Shaping a nanobody against the UPF0102 protein CAY53_06025

The target is the UPF0102 protein CAY53_06025 from Desulfobulbus oralis, or possibly one domain of it. The site comprises one face of a helix, a strand and the loop leading into that strand.

Target sequence: MKKPDSRAAGRAGEAAAVRYLQAKGYKILARNFYRAFAEVDIIAQDRDTLVFVEVKARSSARYGSPAEAVTAAKRLRLSKIALEYMMQAGLEQCPARFDVIAVQLDHEGHAMHLEQIENAFETAI

Starting nanobody, 120 residues: QVQLQESGGGLVQAGGSLRLSCAASGSIFRIQAMGWYRQAPGKEREQVAGISDNGNTYYADSVKGRFTISRDNDTVYLQMNSLKPEDTAVYYCAALAIPPGWGGGVTEYWGQGTQVTVSS

This is the structural model for those sequences.
């Protein structure tokens, strides 16, 4: 059975974010990195800094801001999985930050508007 | 209002060369990057090469040493040498541009695509 359009929008939003980060010179280290309870959409490197990215994609500007805050529970889960990635990759000493990429998609799945919000939230990592 | 137009595609025998070009037309905008993507039937679109406004380049591993991206003003080129049947795809030009007013975002523009077919 065919999946709902929201899955296609999620994939398109992530793809647009990857294209944007690559165009800015980031190295894409991983996509959809997950553990039992959480997922990081994109893990990238901006020079010497690890960047853990949450992608928020939508097709309408009327409902919810793309820059809507990540909940405290989500932030804690993302911090734990980011630390796990860094330990596995041997990058414990690497500077890290969490970014949000907000994407407004057109009907073809292209980014009508894309914003990167650097250091969207603080963590204890 | 901005349009990207690809040209230079076609049919070529393996080992041959093609040069793709992509010209931007319409209202000028601040171009942050331009690049080439390709999509073969049944596959996801993939970045082939990119060039930023400061001249830094990116190449997919599958094309390194064979393809060269270059840019002259609002036109981007892809020189494709030593072509293989695996390079058969629709090639798309794309640009990321910062709109006037610096509203904290970018817009992604795409061309309509040009077919490249490499026969054995």
């Amino acid at each position: 059975m065919k999946k709902p359009d929201s899955r296609a929008a999620g994939r398109a939003g992530e793809a647009a974010a990857v294209r944007y980060l690559q165009a800015k010179g980031y190295k894409i280290l991983a996509r959809n990195f997950y553990r039992a309870f959480a997922e990081v959409d994109i893990i990238a490197q901006d020079r010497d800094t690890l960047v853990f990215v949450e992608v928020k994609a939508r097709s309408s500007a009327r409902y919810g801001s793309p820059a809507e805050a990540v909940t405290a529970a989500k932030r804690l889960r993302l911090s734990k999985i980011a630390l796990e990635y860094m330990m596995q990759a041997g990058l414990e000493q690497c500077p890290a930050r969490f970014d949000v990429i907000a994407v407004q998609l057109d009907h073809e799945g292209h980014a009508m508007h894309l914003e990167q919000i650097e250091n969207a939230f603080e963590t204890a990592i | 209002q901005v349009q990207l137009q690809e040209s230079g595609g076609g049919l070529v025998q393996a080992g041959g060369s093609l040069r793709l070009s992509c010209a931007a037309s319409g209202s000028i905008f601040r171009i942050q990057a331009m690049g080439w993507y390709r999509q073969a039937p049944g596959k996801e679109r993939e970045q082939v090469a990119g060039i930023s406004d400061n001249g830094n380049t990116y190449y997919a591993d599958s094309v390194k040493g064979r393809f060269t991206i270059s840019r002259d003003n609002d036109t981007v080129y892809l020189q494709m040498n030593s072509l293989k049947p695996e390079d058969t795809a629709v090639y798309y030009c794309a640009a990321l541009a910062i709109p006037p007013g610096w509203g904290g975002g970018v817009t992604e523009y795409w061309g309509q695509g040009t077919q490249v077919t490499v026969s054995s």

Numbering runs sequentially along each chain, without an antibody scheme. The target's helix presents A16, R19, Y20, Q22, A23 and K24, its loop H110 and A111, and its strand M112, H113 and L114. All structures and changes in binding here are computed, and none is measured. Each round mutates the parent, the best nanobody so far, and is compared with it.

Problem. What does E108L, in the nanobody's CDR3, do to binding?

Solution. It is predicted to impair binding severely. E108 forms a salt bridge with target R19 and hydrogen-bonds to the backbone of target A111 through both side chain and main chain. Leucine cannot supply those side-chain bonds, which probably explains the loss. The variant has no reliable placement, and the parent stays.

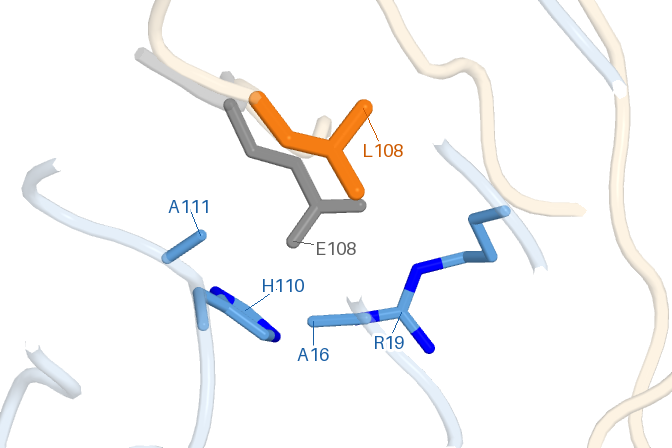
E108L is overlaid on the parent's pose near target R19 and A111, with the old side chain gray, the new one orange and target residues blue. Dashes in these pictures mark polar contacts in a single prediction; the text goes by what most predictions agree on, which may be fewer bonds.

Problem. How does S52Y in CDR2 fare?

Solution. It ranks far worse and is dropped. S52 only grazes target A23. A tyrosine ring may be too bulky so near the helix, although the variant's position is too uncertain to show a clash.

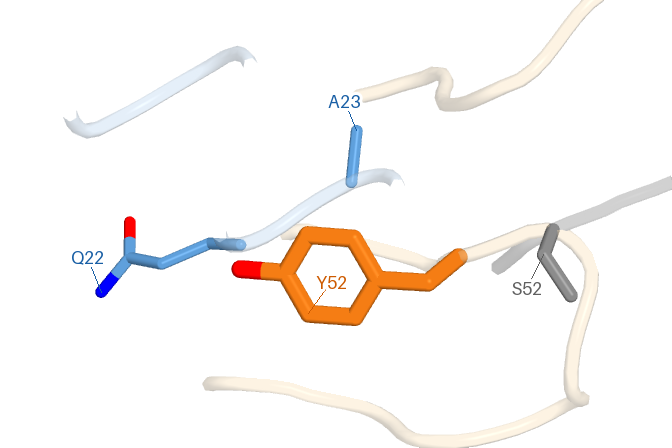
S52Y is shown with target Q22 and A23.

Problem. What follows from combining L96S and G105R in CDR3?

Solution. The pair is predicted to destabilize the complex greatly and is rejected. L96 rests against target Y20, while G105 skims target H113, L114 and E115. Serine offers less nonpolar surface and arginine adds bulk, but with no dependable pose, neither can be singled out.

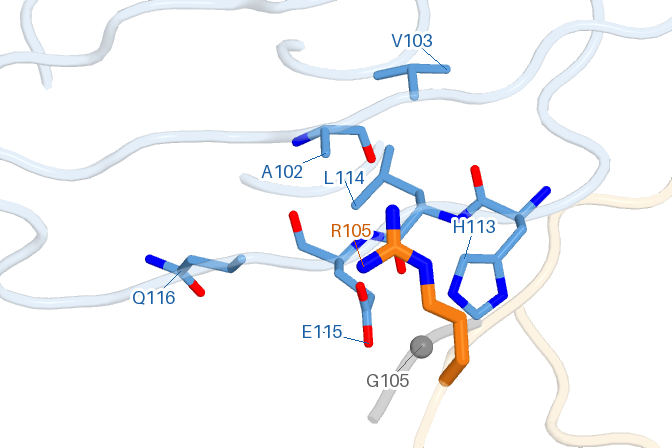
G105R is overlaid on the parent's pose near target H113, L114 and E115.

Problem. What is the effect of E108I in CDR3?

Solution. It is expected to hurt badly, so glutamate stays. Like leucine, isoleucine has no charge to offer target R19, and the variant cannot be placed reliably. The shared result points to the missing carboxylate more than to side-chain shape.

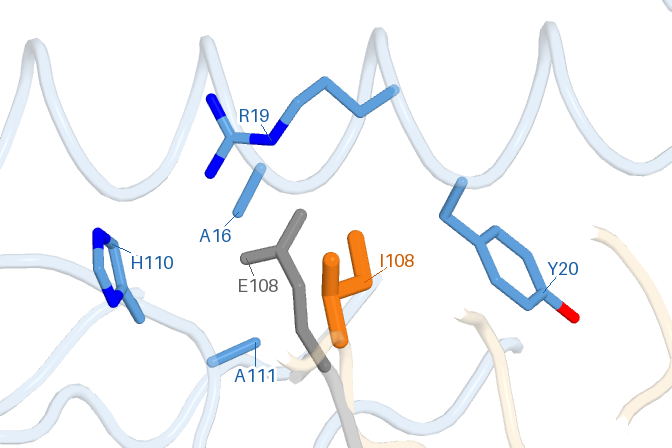
E108I is overlaid on the parent's pose near target R19 and A111.

Problem. How does V106F in CDR3 compare with the parent?

Solution. It ranks much worse and is discarded. V106 nestles against target Y20 and L114, and its backbone hydrogen-bonds to that of L114. Phenylalanine may be too large to preserve this pairing, though its contacts are unresolved.

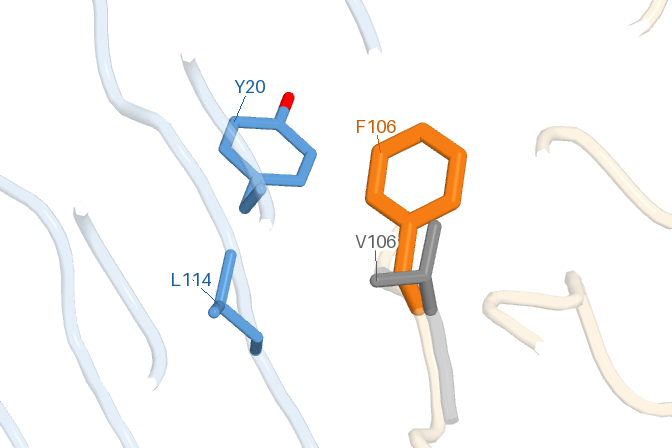
V106F is shown with target Y20 and L114.

Problem. What happens with L96M and E108A together in CDR3?

Solution. Binding is predicted to be heavily impaired, and neither is kept. Methionine replaces the leucine against target Y20, and alanine removes the charge paired with target R19. No trustworthy pose emerges. The lost charge could suffice, leaving methionine's effect unknown.

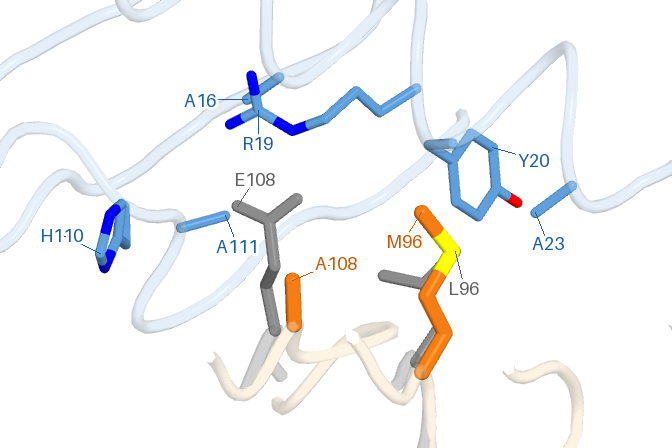
E108A and L96M are overlaid on the parent's pose near target R19, Y20 and A111.

Problem. What does G105P in CDR3 do?

Solution. It is predicted to destabilize the complex sharply, and the parent stands. G105 touches the target's strand only lightly, but adjoins V106 and its backbone bond. The variant's pose is uncertain, but proline may forbid a loop shape that glycine allows.

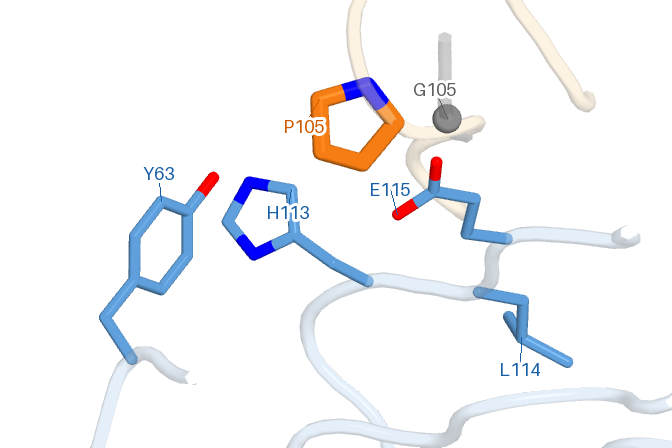
G105P is shown with target H113, L114 and E115.

Problem. How does G105I fare at the same position?

Solution. It too ranks far worse, lacks a reliable pose and is dropped. Isoleucine restricts the backbone less than proline, so glycine's small size or unusual flexibility may be what suits this spot beside target L114.

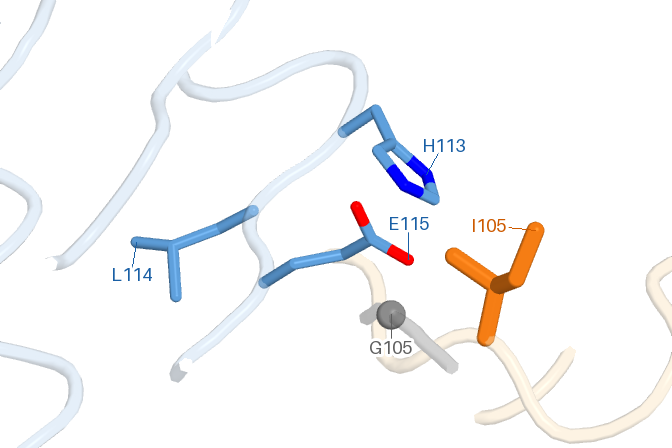
G105I is overlaid on the parent's pose near target H113, L114 and E115.

Problem. What is expected of L96N in CDR3?

Solution. It is expected to hurt, so leucine remains. Asparagine is similar in size but polar, and presumably a poorer partner for the ring of target Y20. Its own contacts cannot be established.

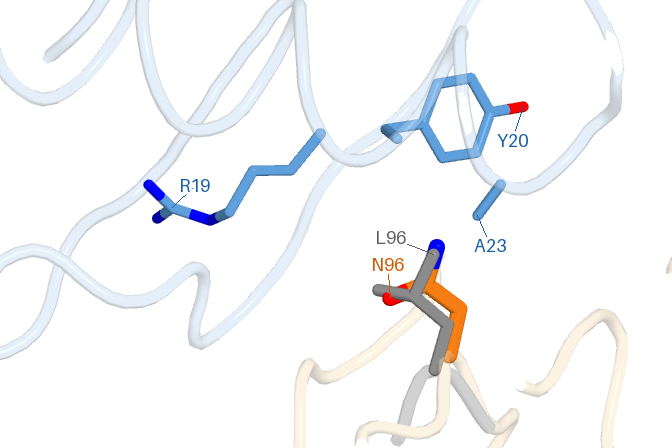
L96N is shown with target R19, Y20 and A23.

Problem. What comes of pairing L96P with E108P in CDR3?

Solution. The variant ranks far worse and is set aside. It gives up the side chains that meet target Y20 and R19, and both prolines constrain the backbone. Without a credible pose, these effects cannot be separated.

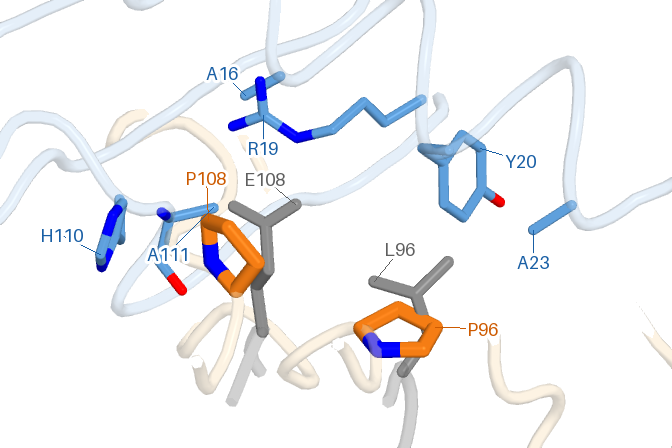
E108P and L96P are overlaid on the parent's pose near target R19, Y20 and A111.

Problem. How does A33G in CDR1 affect binding?

Solution. It is predicted to impair binding and is not retained. The methyl group of A33 meets target A23. Glycine removes it and may loosen the loop, though the variant's placement is too doubtful to tell which matters.

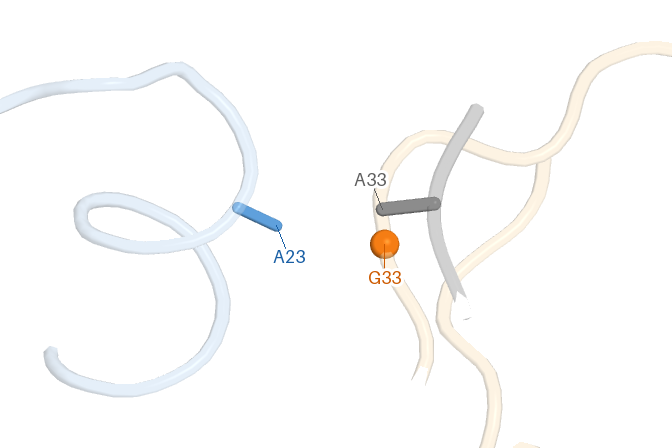
A33G is shown with target A23.

Problem. What does V106Q in CDR3 change?

Solution. It is expected to hurt greatly, and valine stays. Glutamine puts a longer, polar group where valine meets target Y20 and L114, and yields no reliable pose. Together with V106F, this suggests a space suited to a compact nonpolar residue.

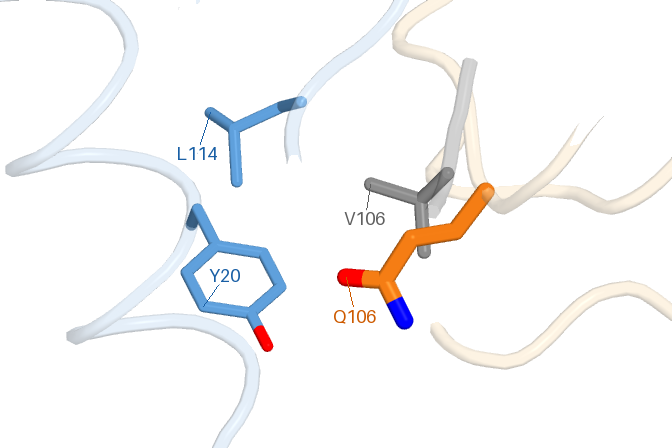
V106Q is overlaid on the parent's pose near target Y20 and L114.

Problem. How do G105H and T107M fare together in CDR3?

Solution. They rank much worse and are both dropped. T107 lies against target M112 and hydrogen-bonds to its backbone. Methionine lacks the hydroxyl, while histidine adds bulk beside the target's strand. The pose is unresolved, and either could be responsible.

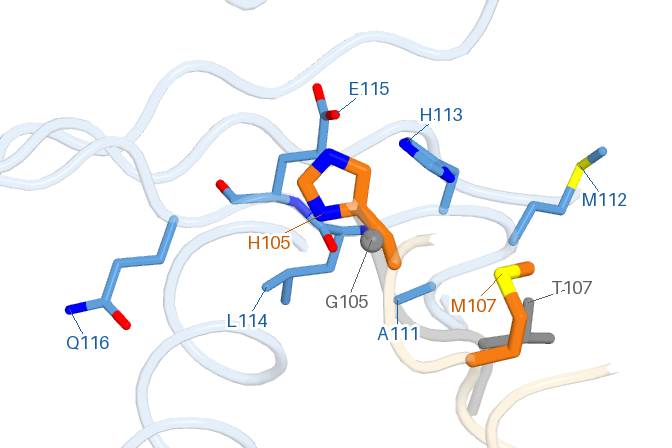
G105H and T107M are overlaid on the parent's pose near target M112, H113 and L114.

Problem. What does T107V do on its own?

Solution. It is predicted to destabilize the complex strongly, leaving the parent unchanged. Valine nearly matches threonine's shape but has a methyl in place of the hydroxyl. Although no reliable pose confirms it, this implicates the bond to the backbone of target M112.

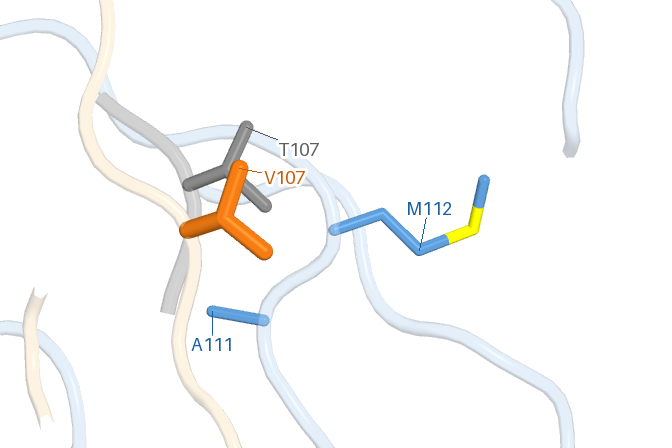
T107V is shown with target A111 and M112.

Problem. What results from G50D in CDR2 with W102Q in CDR3?

Solution. The pair is predicted to improve binding and becomes the parent. Neither old residue touches the target consistently. D50 now forms a salt bridge with target R19, and Q102 brushes target M112 and H113. Nanobody Q47 and Y58 gain contact with target Q22, and S52 with A23, while nanobody A33 loses A23 and W110 loses R19. The charge pairing is a plausible cause, but neither mutation is tested alone.

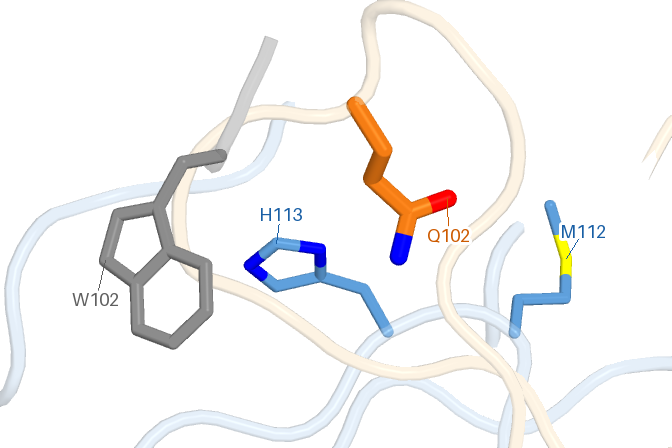
W102Q is shown near target M112 and H113, with the old nanobody overlaid on the new pose.

Problem. How does Q32V in CDR1 compare with this parent?

Solution. It ranks better and is carried forward. Q32 grazes target Y20 and A23, and valine only A23, so direct contact does not explain the gain. Nanobody S52 acquires a hydrogen bond to the backbone of A23, perhaps through a small shift in fit.

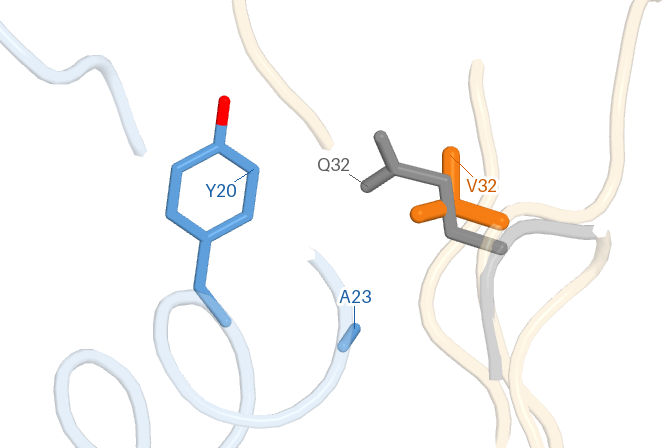
Q32V is shown with target Y20 and A23.

Problem. What is the effect of L96F in CDR3?

Solution. It is predicted to stabilize the complex and is kept. Leucine in this parent contacts target R19 and Y20. Phenylalanine reaches A23 too, so its broad ring probably covers the helix better. Nanobody A33 and D50 gain contact with A23, and E108 with target H110, although nanobody S52 and N56 lose hydrogen bonds to A23, and S52 no longer rests against it.

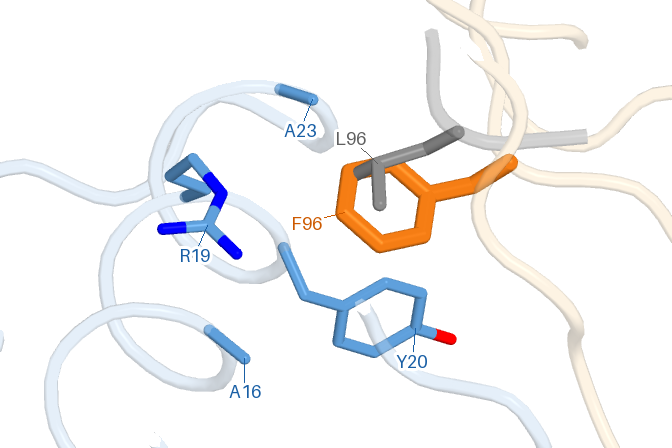
L96F is shown with target A16, R19, Y20 and A23.

The best design carries Q32V, G50D, L96F and W102Q. It ranks far better than the start, and its interface is predicted with confidence.

Final sequence: QVQLQESGGGLVQAGGSLRLSCAASGSIFRIVAMGWYRQAPGKEREQVADISDNGNTYYADSVKGRFTISRDNDTVYLQMNSLKPEDTAVYYCAAFAIPPGQGGGVTEYWGQGTQVTVSS

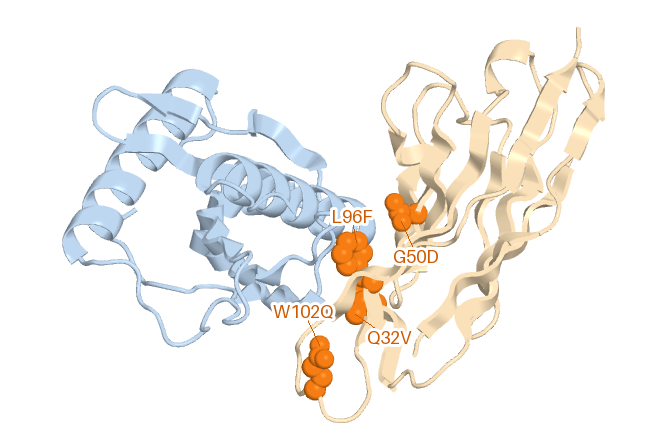
The whole final complex shows the target in pale blue, the nanobody in pale orange and the mutated side chains as orange spheres.

Against the target's strand and loop, the predictions favor keeping the nanobody's CDR3 edge intact: glycine at 105, compact nonpolar valine at 106 pairing with target L114, a threonine hydroxyl at 107 for the backbone of M112, and glutamate at 108 for R19 and A111.

Against the helix, they favor an aromatic ring at nanobody position 96 across target R19, Y20 and A23, alanine at 33 against A23, and modest side chains at 32 and 52, which meet K24 in the final model. Nanobody D50 and Q102 are supported only as a pair. They end up against target A23 and H113 respectively, and the earlier D50 salt bridge is not among the final contacts.

The predictions argue against nonpolar replacements at nanobody positions 107 and 108, larger residues at 105 and 106, tyrosine at 52, a polar residue at 96 and glycine at 33.